A surface of mixed charges and small nonpolar patches poses an awkward chemical problem: a binder must cover the patches while finding partners for the polar groups it takes out of water. Such a site, formed by helices and loops of a DksA C4-type domain-containing protein from Armatimonadota, was the target for a 67-residue minibinder.

Target sequence: MPQHISDDQMAALKQQLLDEKARLESERDAYRGDDRSDTEEGETGDIADYDPNDPADEASNLYDRDRNRATVENANRILAKIGRALQKMDEGTYGLSDVDGAPIPLERLQALPYALATVAQEEQGY

Starting binder: SSYFERLDRALQRTLERAIERLRETRDYARILELTEELMRRAPPISSTVYRAAENLARVVRAKLAAQ

In silico complex, binder last:
Amino acid sequence: MPQHISDDQMAALKQQLLDEKARLESERDAYRGDDRSDTEEGETGDIADYDPNDPADEASNLYDRDRNRATVENANRILAKIGRALQKMDEGTYGLSDVDGAPIPLERLQALPYALATVAQEEQGY
Amino acid sequence: SSYFERLDRALQRTLERAIERLRETRDYARILELTEELMRRAPPISSTVYRAAENLARVVRAKLAAQ
Repeated sequence: MPQHISDDQMAALKQQLLDEKARLESERDAYRGDDRSDTEEGETGDIADYDPNDPADEASNLYDRDRNRATVENANRILAKIGRALQKMDEGTYGLSDVDGAPIPLERLQALPYALATVAQEEQGY
Repeated sequence: SSYFERLDRALQRTLERAIERLRETRDYARILELTEELMRRAPPISSTVYRAAENLARVVRAKLAAQ
């Protein structure tokens, strides 16, 4: 267990990870649930004012589909980090950078409990 | 990358800078203003930025209470 994180702080961080995991799974599944049909992804139904020949309505549909895809992709990216962070808690390495083992500052972990590297390392594309 | 991926990345960079500012300065009022702006600007798809800004504000308020 890294020494810059107390047992009470570690328990709180684990709870934050589990809460965020559940929230992101729910958010992602709302969009995947909308995709149950084979071909109906992102296609809006019959809205009273919708006109597919109107460029504003068509632009709105493309915007919605891009937004939904980005939401699912972002959720999956963060869920992968949460999974790694929880694995590190089991291994006793949580709070240490995956890049070089340096301590990740506690304030960073409290804001971003799934952080796997320092800010400088994240800026380098880790 | 898509428009929303680029927007989310930009918001995350702003959040990361705010976290570093917390470590480097005691300008807690300014950091709280940044977190409130991030929460207003984060589109619904950037819920992780919203939650991280919320968490950062909580950390800053705790530090203010300890002054």

Every structure and binding outcome here was computed, not measured. Each variant was built from and compared with the reference, the best design so far, and its mutations were kept only if it became the new reference. Residues belong to the binder unless marked as the target's.

## Variant 1

F4L and I19S changed two residues of helix 1. F4 had rested against target Y63, D66 and R67, and I19 against target R108, A111 and L112. The modelled interface deteriorated. L4 retained only target D66, and S19 merely grazed target R108. Lost packing at either position could have been responsible.

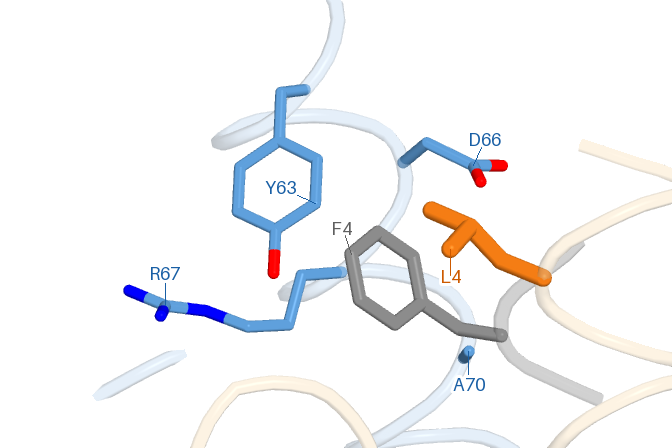
F4L beside target Y63, D66, R67 and A70, with the old side chain gray, the new one orange and target residues blue. Here and below, any dashes link polar atoms that lie close in one sampled model; the text goes by what most predictions agree on, which may be fewer bonds.

## Variant 2

F4S was combined with I45F in a loop and T48Y and A52V in helix 3. Beyond the F4 patch, I45 had touched target R67 and T71, and A52 target L112; T48 had met target L24 and I78 and hydrogen-bonded to target N74. Predicted affinity was far lower. No reliable complex emerged, perhaps because three side chains grew while F4 lost its ring.

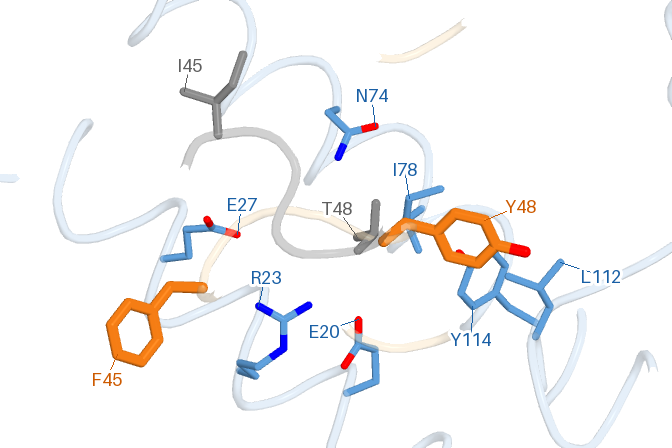
T48Y and I45F, overlaid on the reference, near target E27, N74 and I78.

## Variant 3

I19S alone replaced the isoleucine lying against target R108, A111 and L112. It was predicted to be deleterious. Serine scarcely reached target R108, which also lost its salt bridge with binder E16. A small polar group probably could not cover this largely nonpolar patch.

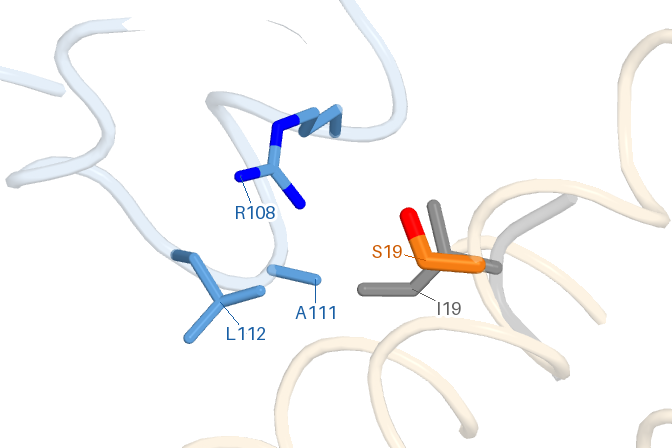
I19S beside target R108, A111 and L112.

## Variant 4

E5A, R23L, A52G and N55L came together. E5 had sat near the like-charged target E73, R23 against target P105 and A52 against target L112, while N55 had hydrogen-bonded to the backbone of target A111. The modelled interface deteriorated sharply, leaving no dependable placement. Leucine's inability to form that bond and glycine's tendency to loosen helices were both plausible causes.

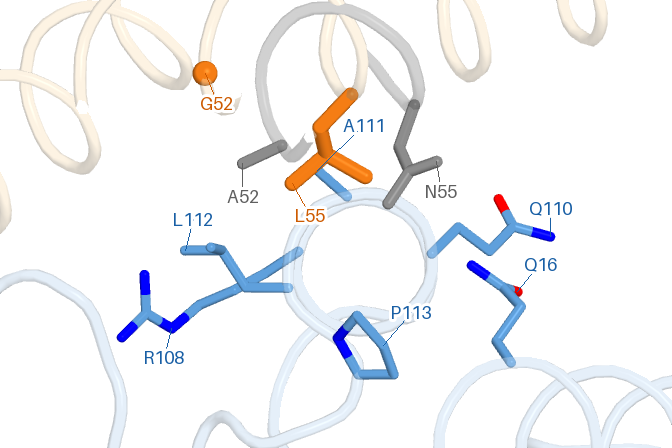
N55L and A52G, overlaid on the reference, near target Q110, A111 and L112.

## Variant 5

This variant carried F4M, Q12N, R23Y and K63Y. F4 and R23 had the contacts already described, Q12 had brushed target N74 and R77, and K63 in helix 3 had formed a salt bridge with target E107. Predicted affinity was lower. Y23 still met target P105, but M4 kept only target R67, N12 had no stable partner, and Y63 exchanged the salt bridge for a hydrogen bond. Any of these losses might have contributed.

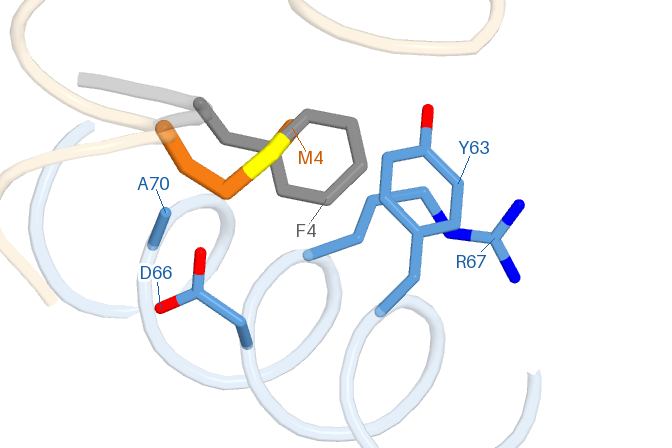
F4M beside target Y63, D66, R67 and A70.

## Variant 6

The mutations were D8F, E16D, L22Y and I45L. D8 had grazed target N74 and R77, E16 had paired with target R108, L22 had leaned on target E107, and I45 on target R67 and T71. The set was predicted to be deleterious. F8 gained packing against target A70, T71 and N74, and D16 against target V119, but L45 disengaged and K63 lost target E107. Those losses may have outweighed the gains.

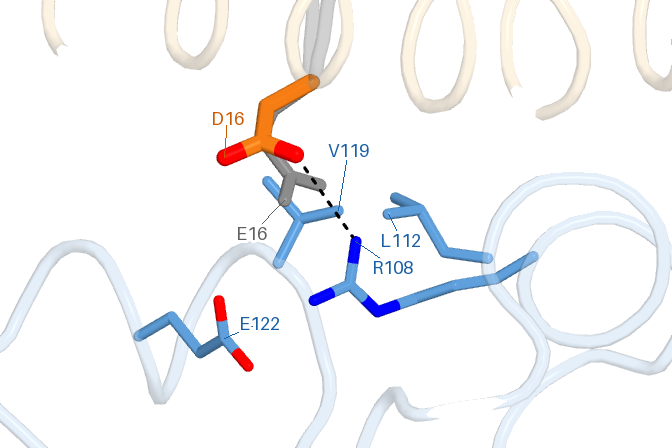
E16D among target R108, L112, V119 and E122.

## Variant 7

S47Y and N55S altered two hydrogen-bonding residues of helix 3: S47 had bonded to target R23 and E27, and N55 to target A111. Predicted affinity was much lower, and the binder could not be placed with confidence. Tyrosine may have been too bulky, or serine too short.

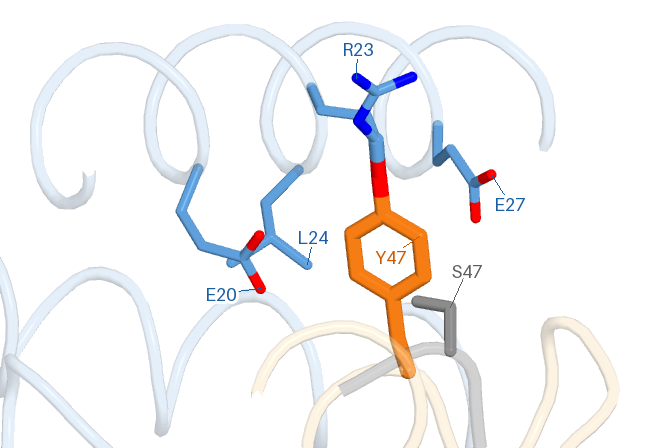
S47Y beside target E20, R23, L24 and E27.

## Variant 8

L22A shortened the helix 1 leucine that had rested on target E107. The modelled interface deteriorated greatly. A22 made no lasting contact, and the binder sat differently on the target, suggesting that leucine's bulk had helped set its orientation.

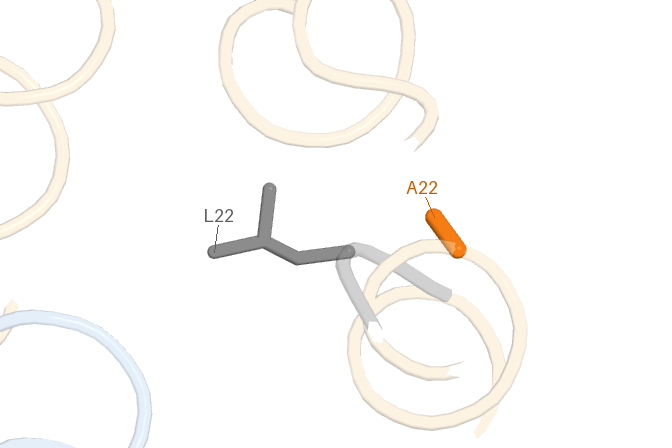
L22A, with the old binder overlaid on the variant and no target residues drawn.

## Variant 9

F4M by itself exchanged the ring against target Y63, D66 and R67 for a flexible chain. The mutation was predicted to be deleterious. M4 found no stable contact. Since leucine had also covered less of this patch, a broad aromatic face probably mattered more than hydrophobicity alone.

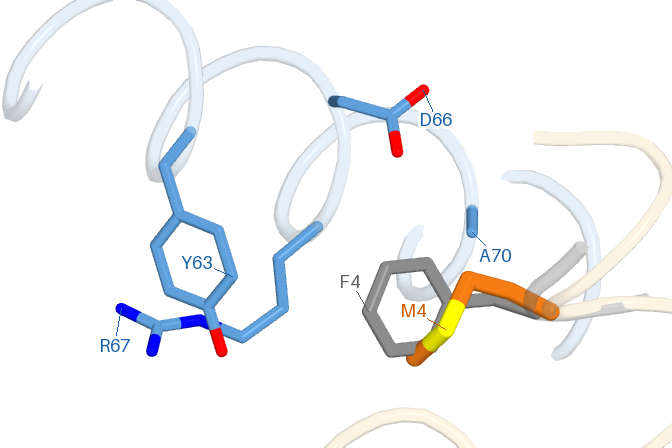
F4M near target Y63, D66, R67 and A70.

## Variant 10

E16D alone removed one methylene from the helix 1 residue paired with target R108. The modelled interface improved, and this variant became the reference. D16 kept the salt bridge and added packing against target V119, so the shorter acid apparently fitted more snugly. The other mutations in variant 6 had probably masked this benefit.

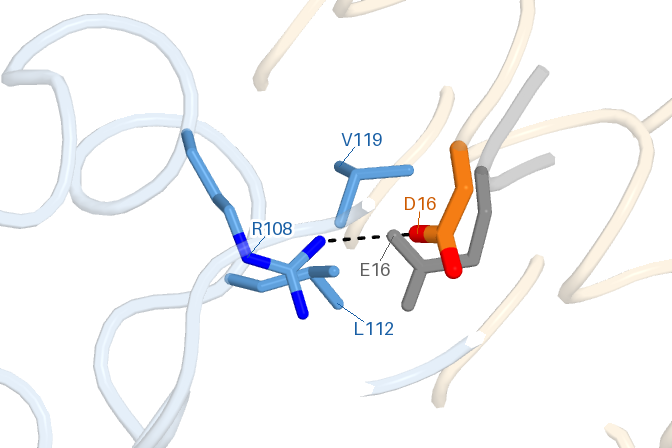
E16D beside target R108, L112 and V119.

## Variant 11

F4W and D8M enlarged residues one helical turn apart. In the reference, F4 had touched target Y63 and R67, while D8 only skimmed target N74. Predicted affinity was higher, and both mutations were carried forward. W4 spanned target Y63, D66 and R67, and M8 lay along target A70, T71 and N74. Broader coverage of this target helix likely offset contacts lost at I45 and S47, although neither mutation was tested alone.

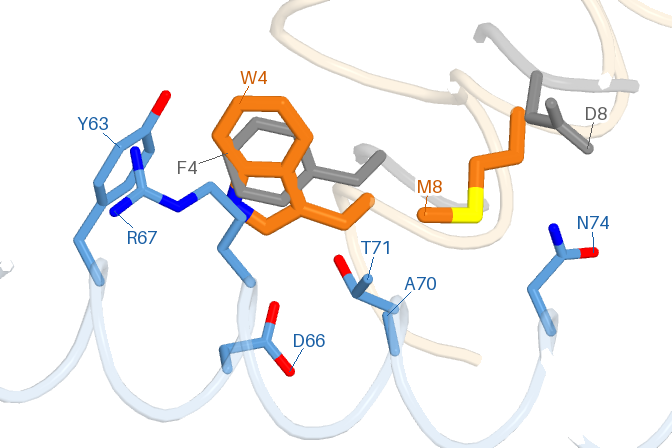
F4W and D8M along target Y63, D66, R67, A70, T71 and N74.

## Variant 12

Next came Y3Q, R23E, L56P and K63S. Y3 had touched target Y63, R23 target P105, and L56, lightly, target A111; R23 and K63 had both formed salt bridges with target E107. The combination was predicted to be strongly deleterious, with no trustworthy complex. Removing both positive partners of that glutamate, or putting proline within helix 3, could have explained it.

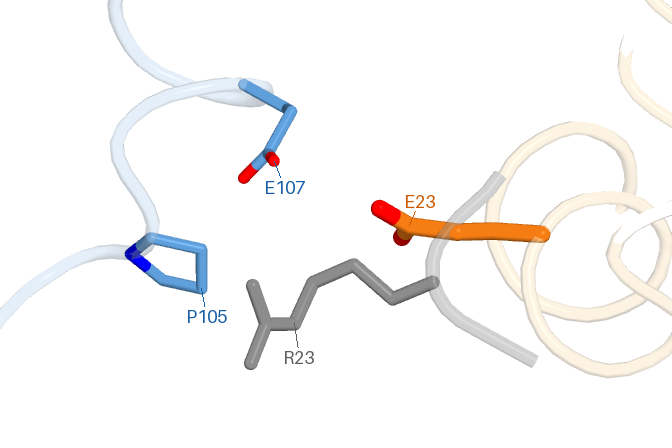
R23E, overlaid on the reference, near target P105 and E107.

## Variant 13

D16E and N55Q each added a methylene. D16 had engaged target R108 and V119, and N55 the backbone of target A111. The modelled interface deteriorated severely, and the binder's position became uncertain. Because earlier designs had accommodated E16, suspicion fell on the longer reach of Q55, though that change was not isolated.

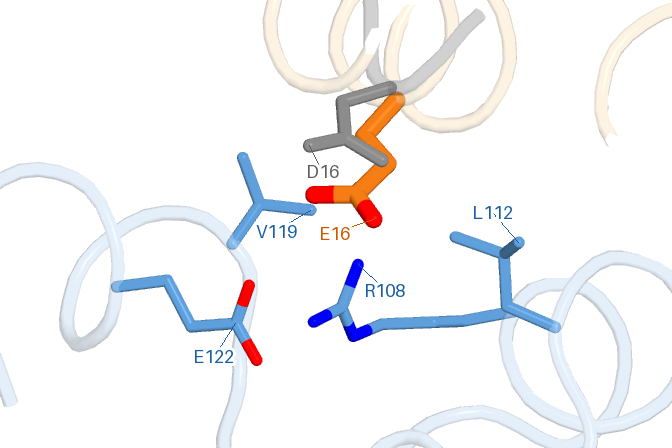
D16E among target R108, L112, V119 and E122.

## Variant 14

E20R reversed the charge of a helix 1 residue lying against target V119. Predicted affinity was lower. R20 formed a salt bridge with target E123 instead, and M8 lost target A70. The new ion pair perhaps repaid less than the lost packing cost.

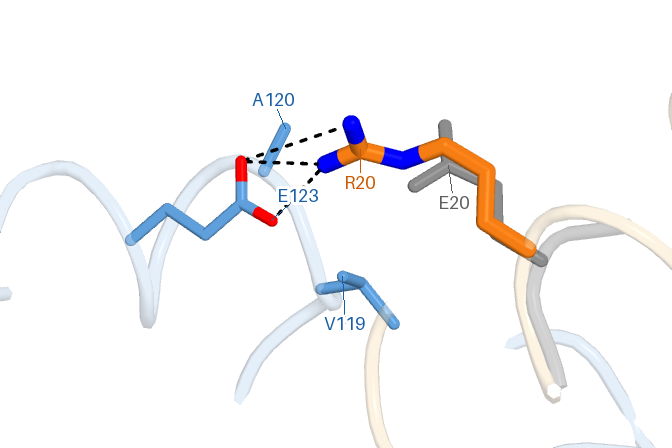
E20R beside target V119, A120 and E123.

## Variant 15

R51L and N55K moved a positive charge along helix 3. R51 had lain against target E20 and R23, despite sharing the latter's charge, and N55 had bonded to target A111. The pair was predicted to be highly deleterious. No convincing arrangement remained to show which mutation was responsible.

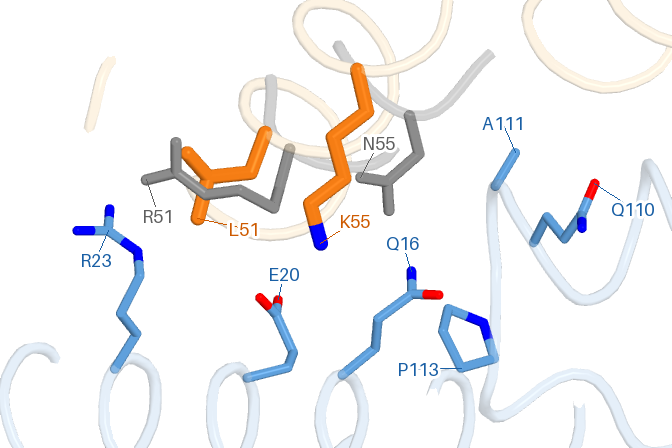
R51L and N55K near target E20, R23, Q110 and A111.

## Variant 16

E5L, L15A, I19V and L56E were made together. E5 had paired with target R69, while L15, I19 and, marginally, L56 had shared the patch around target A111 and L112. Predicted affinity was far lower, without a reliable model of the complex. Thinning the nonpolar cover while adding a charge beside it was one possible cause.

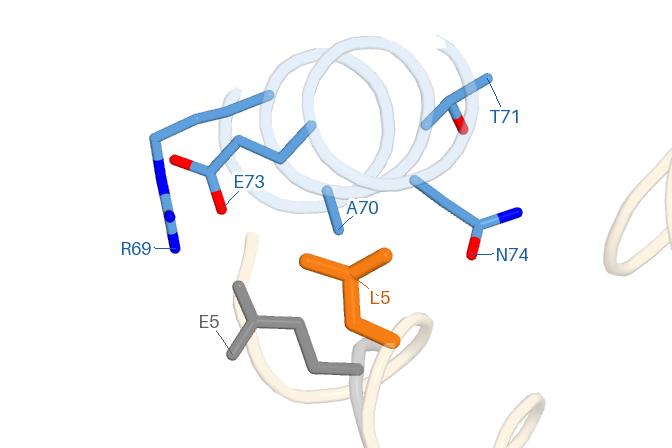
E5L, overlaid on the reference, near target R69, A70 and E73.

## Variant 17

R21Y and T35V, at positions without stable target contacts, accompanied S47P and T48D. S47 had hydrogen-bonded to target E27, and T48 had touched target L24 and I78. The set was predicted to be beneficial, and all four entered the reference. P47 rested on target E27, while D48 hydrogen-bonded to target N74 and kept target I78. Proline and aspartate may have suited the beginning of helix 3, but indirect help from Y21 or V35, both still off the interface, could not be excluded.

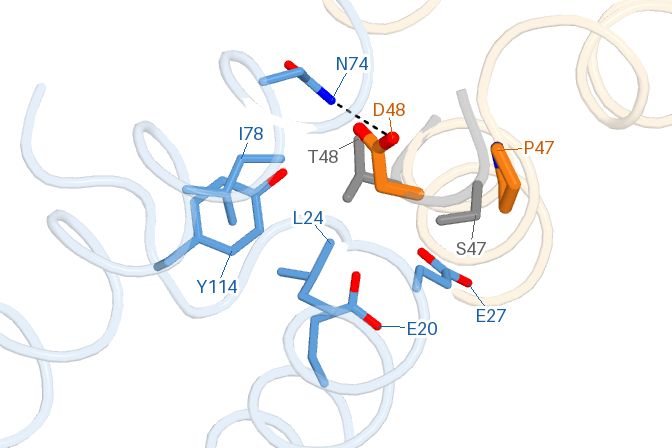
T48D and S47P near target L24, E27, N74 and I78.

## Variant 18

I19L and R51Y were introduced together. I19 had covered target R108 and A111, and R51 now formed salt bridges with target E20 and E27. The modelled interface deteriorated drastically, giving no credible placement. Losing arginine's charge was a likely cause, though altered branching at position 19 might also have mattered.

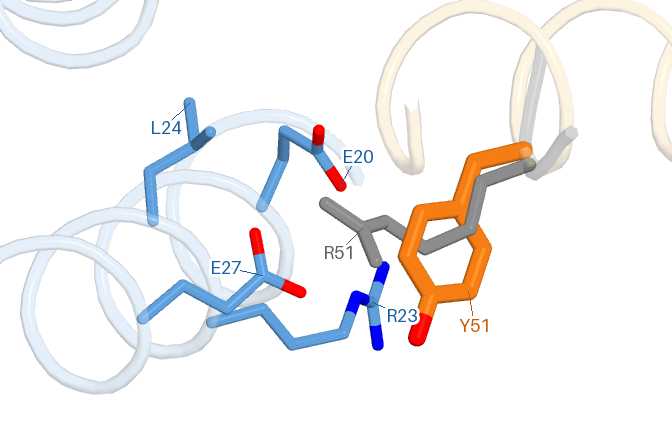
R51Y, overlaid on the reference, near target E20, R23, L24 and E27.

## Variant 19

P44E and V59R introduced charges where loop residue P44 had brushed target R67 and V59, in helix 3, had met target E107 and Q110. Predicted affinity was much lower, and no dependable complex was found. A loosened loop or crowding by arginine could have been responsible.

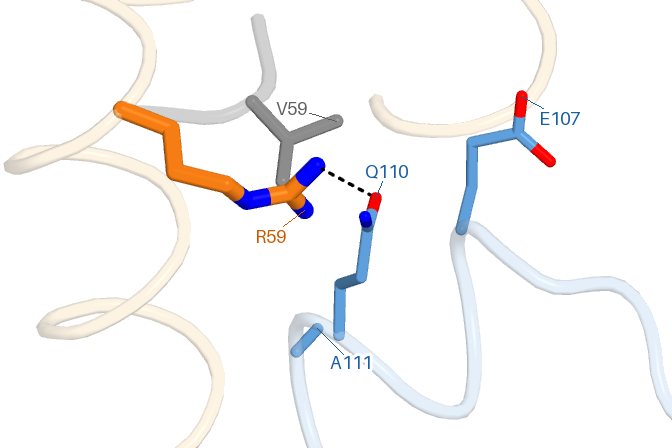
V59R beside target E107, Q110 and A111.

## What the predictions favored

The best design was variant 17, carrying F4W, D8M, E16D, R21Y, T35V, S47P and T48D. Its interface was modelled with confidence and had improved greatly over the start.

Final binder: SSYWERLMRALQRTLDRAIEYLRETRDYARILELVEELMRRAPPISPDVYRAAENLARVVRAKLAAQ

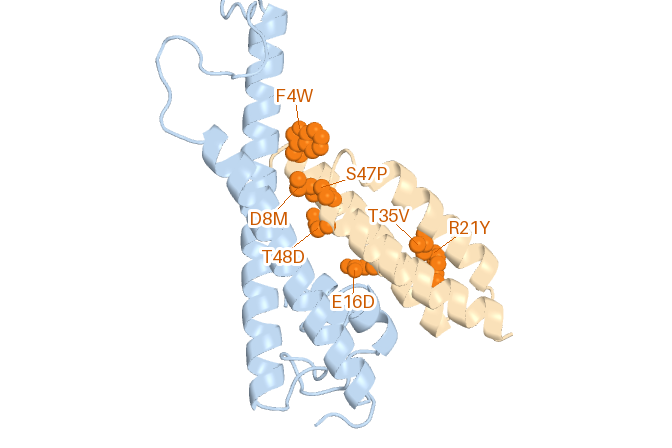
The final complex, with the target pale blue, the binder pale orange and side chains that differ from the start as orange spheres.

Along helix 1, the predictions favored a large aromatic residue at position 4, against target D66 and R67, together with methionine at 8, over target A70, T71 and N74. Single mutations supported a short acid at 16 for target R108, isoleucine over serine at 19 near target A111, and leucine over alanine at 22 against target E107.

In helix 3, the evidence came from combined mutations and was less specific. The favored design had proline at 47, aspartate at 48 for target N74, arginine at 51 for target E20 and E27, asparagine at 55 for the backbone of target A111, compact nonpolar residues at 52 and 59, and lysine at 63 for target E107.

The predictions argued against shrinking the nonpolar contacts, reversing the charge of binder E20, and placing proline in the middle of helix 3. Every variant that replaced R51, A52 or N55 had far lower predicted affinity, making these residues safest left unchanged.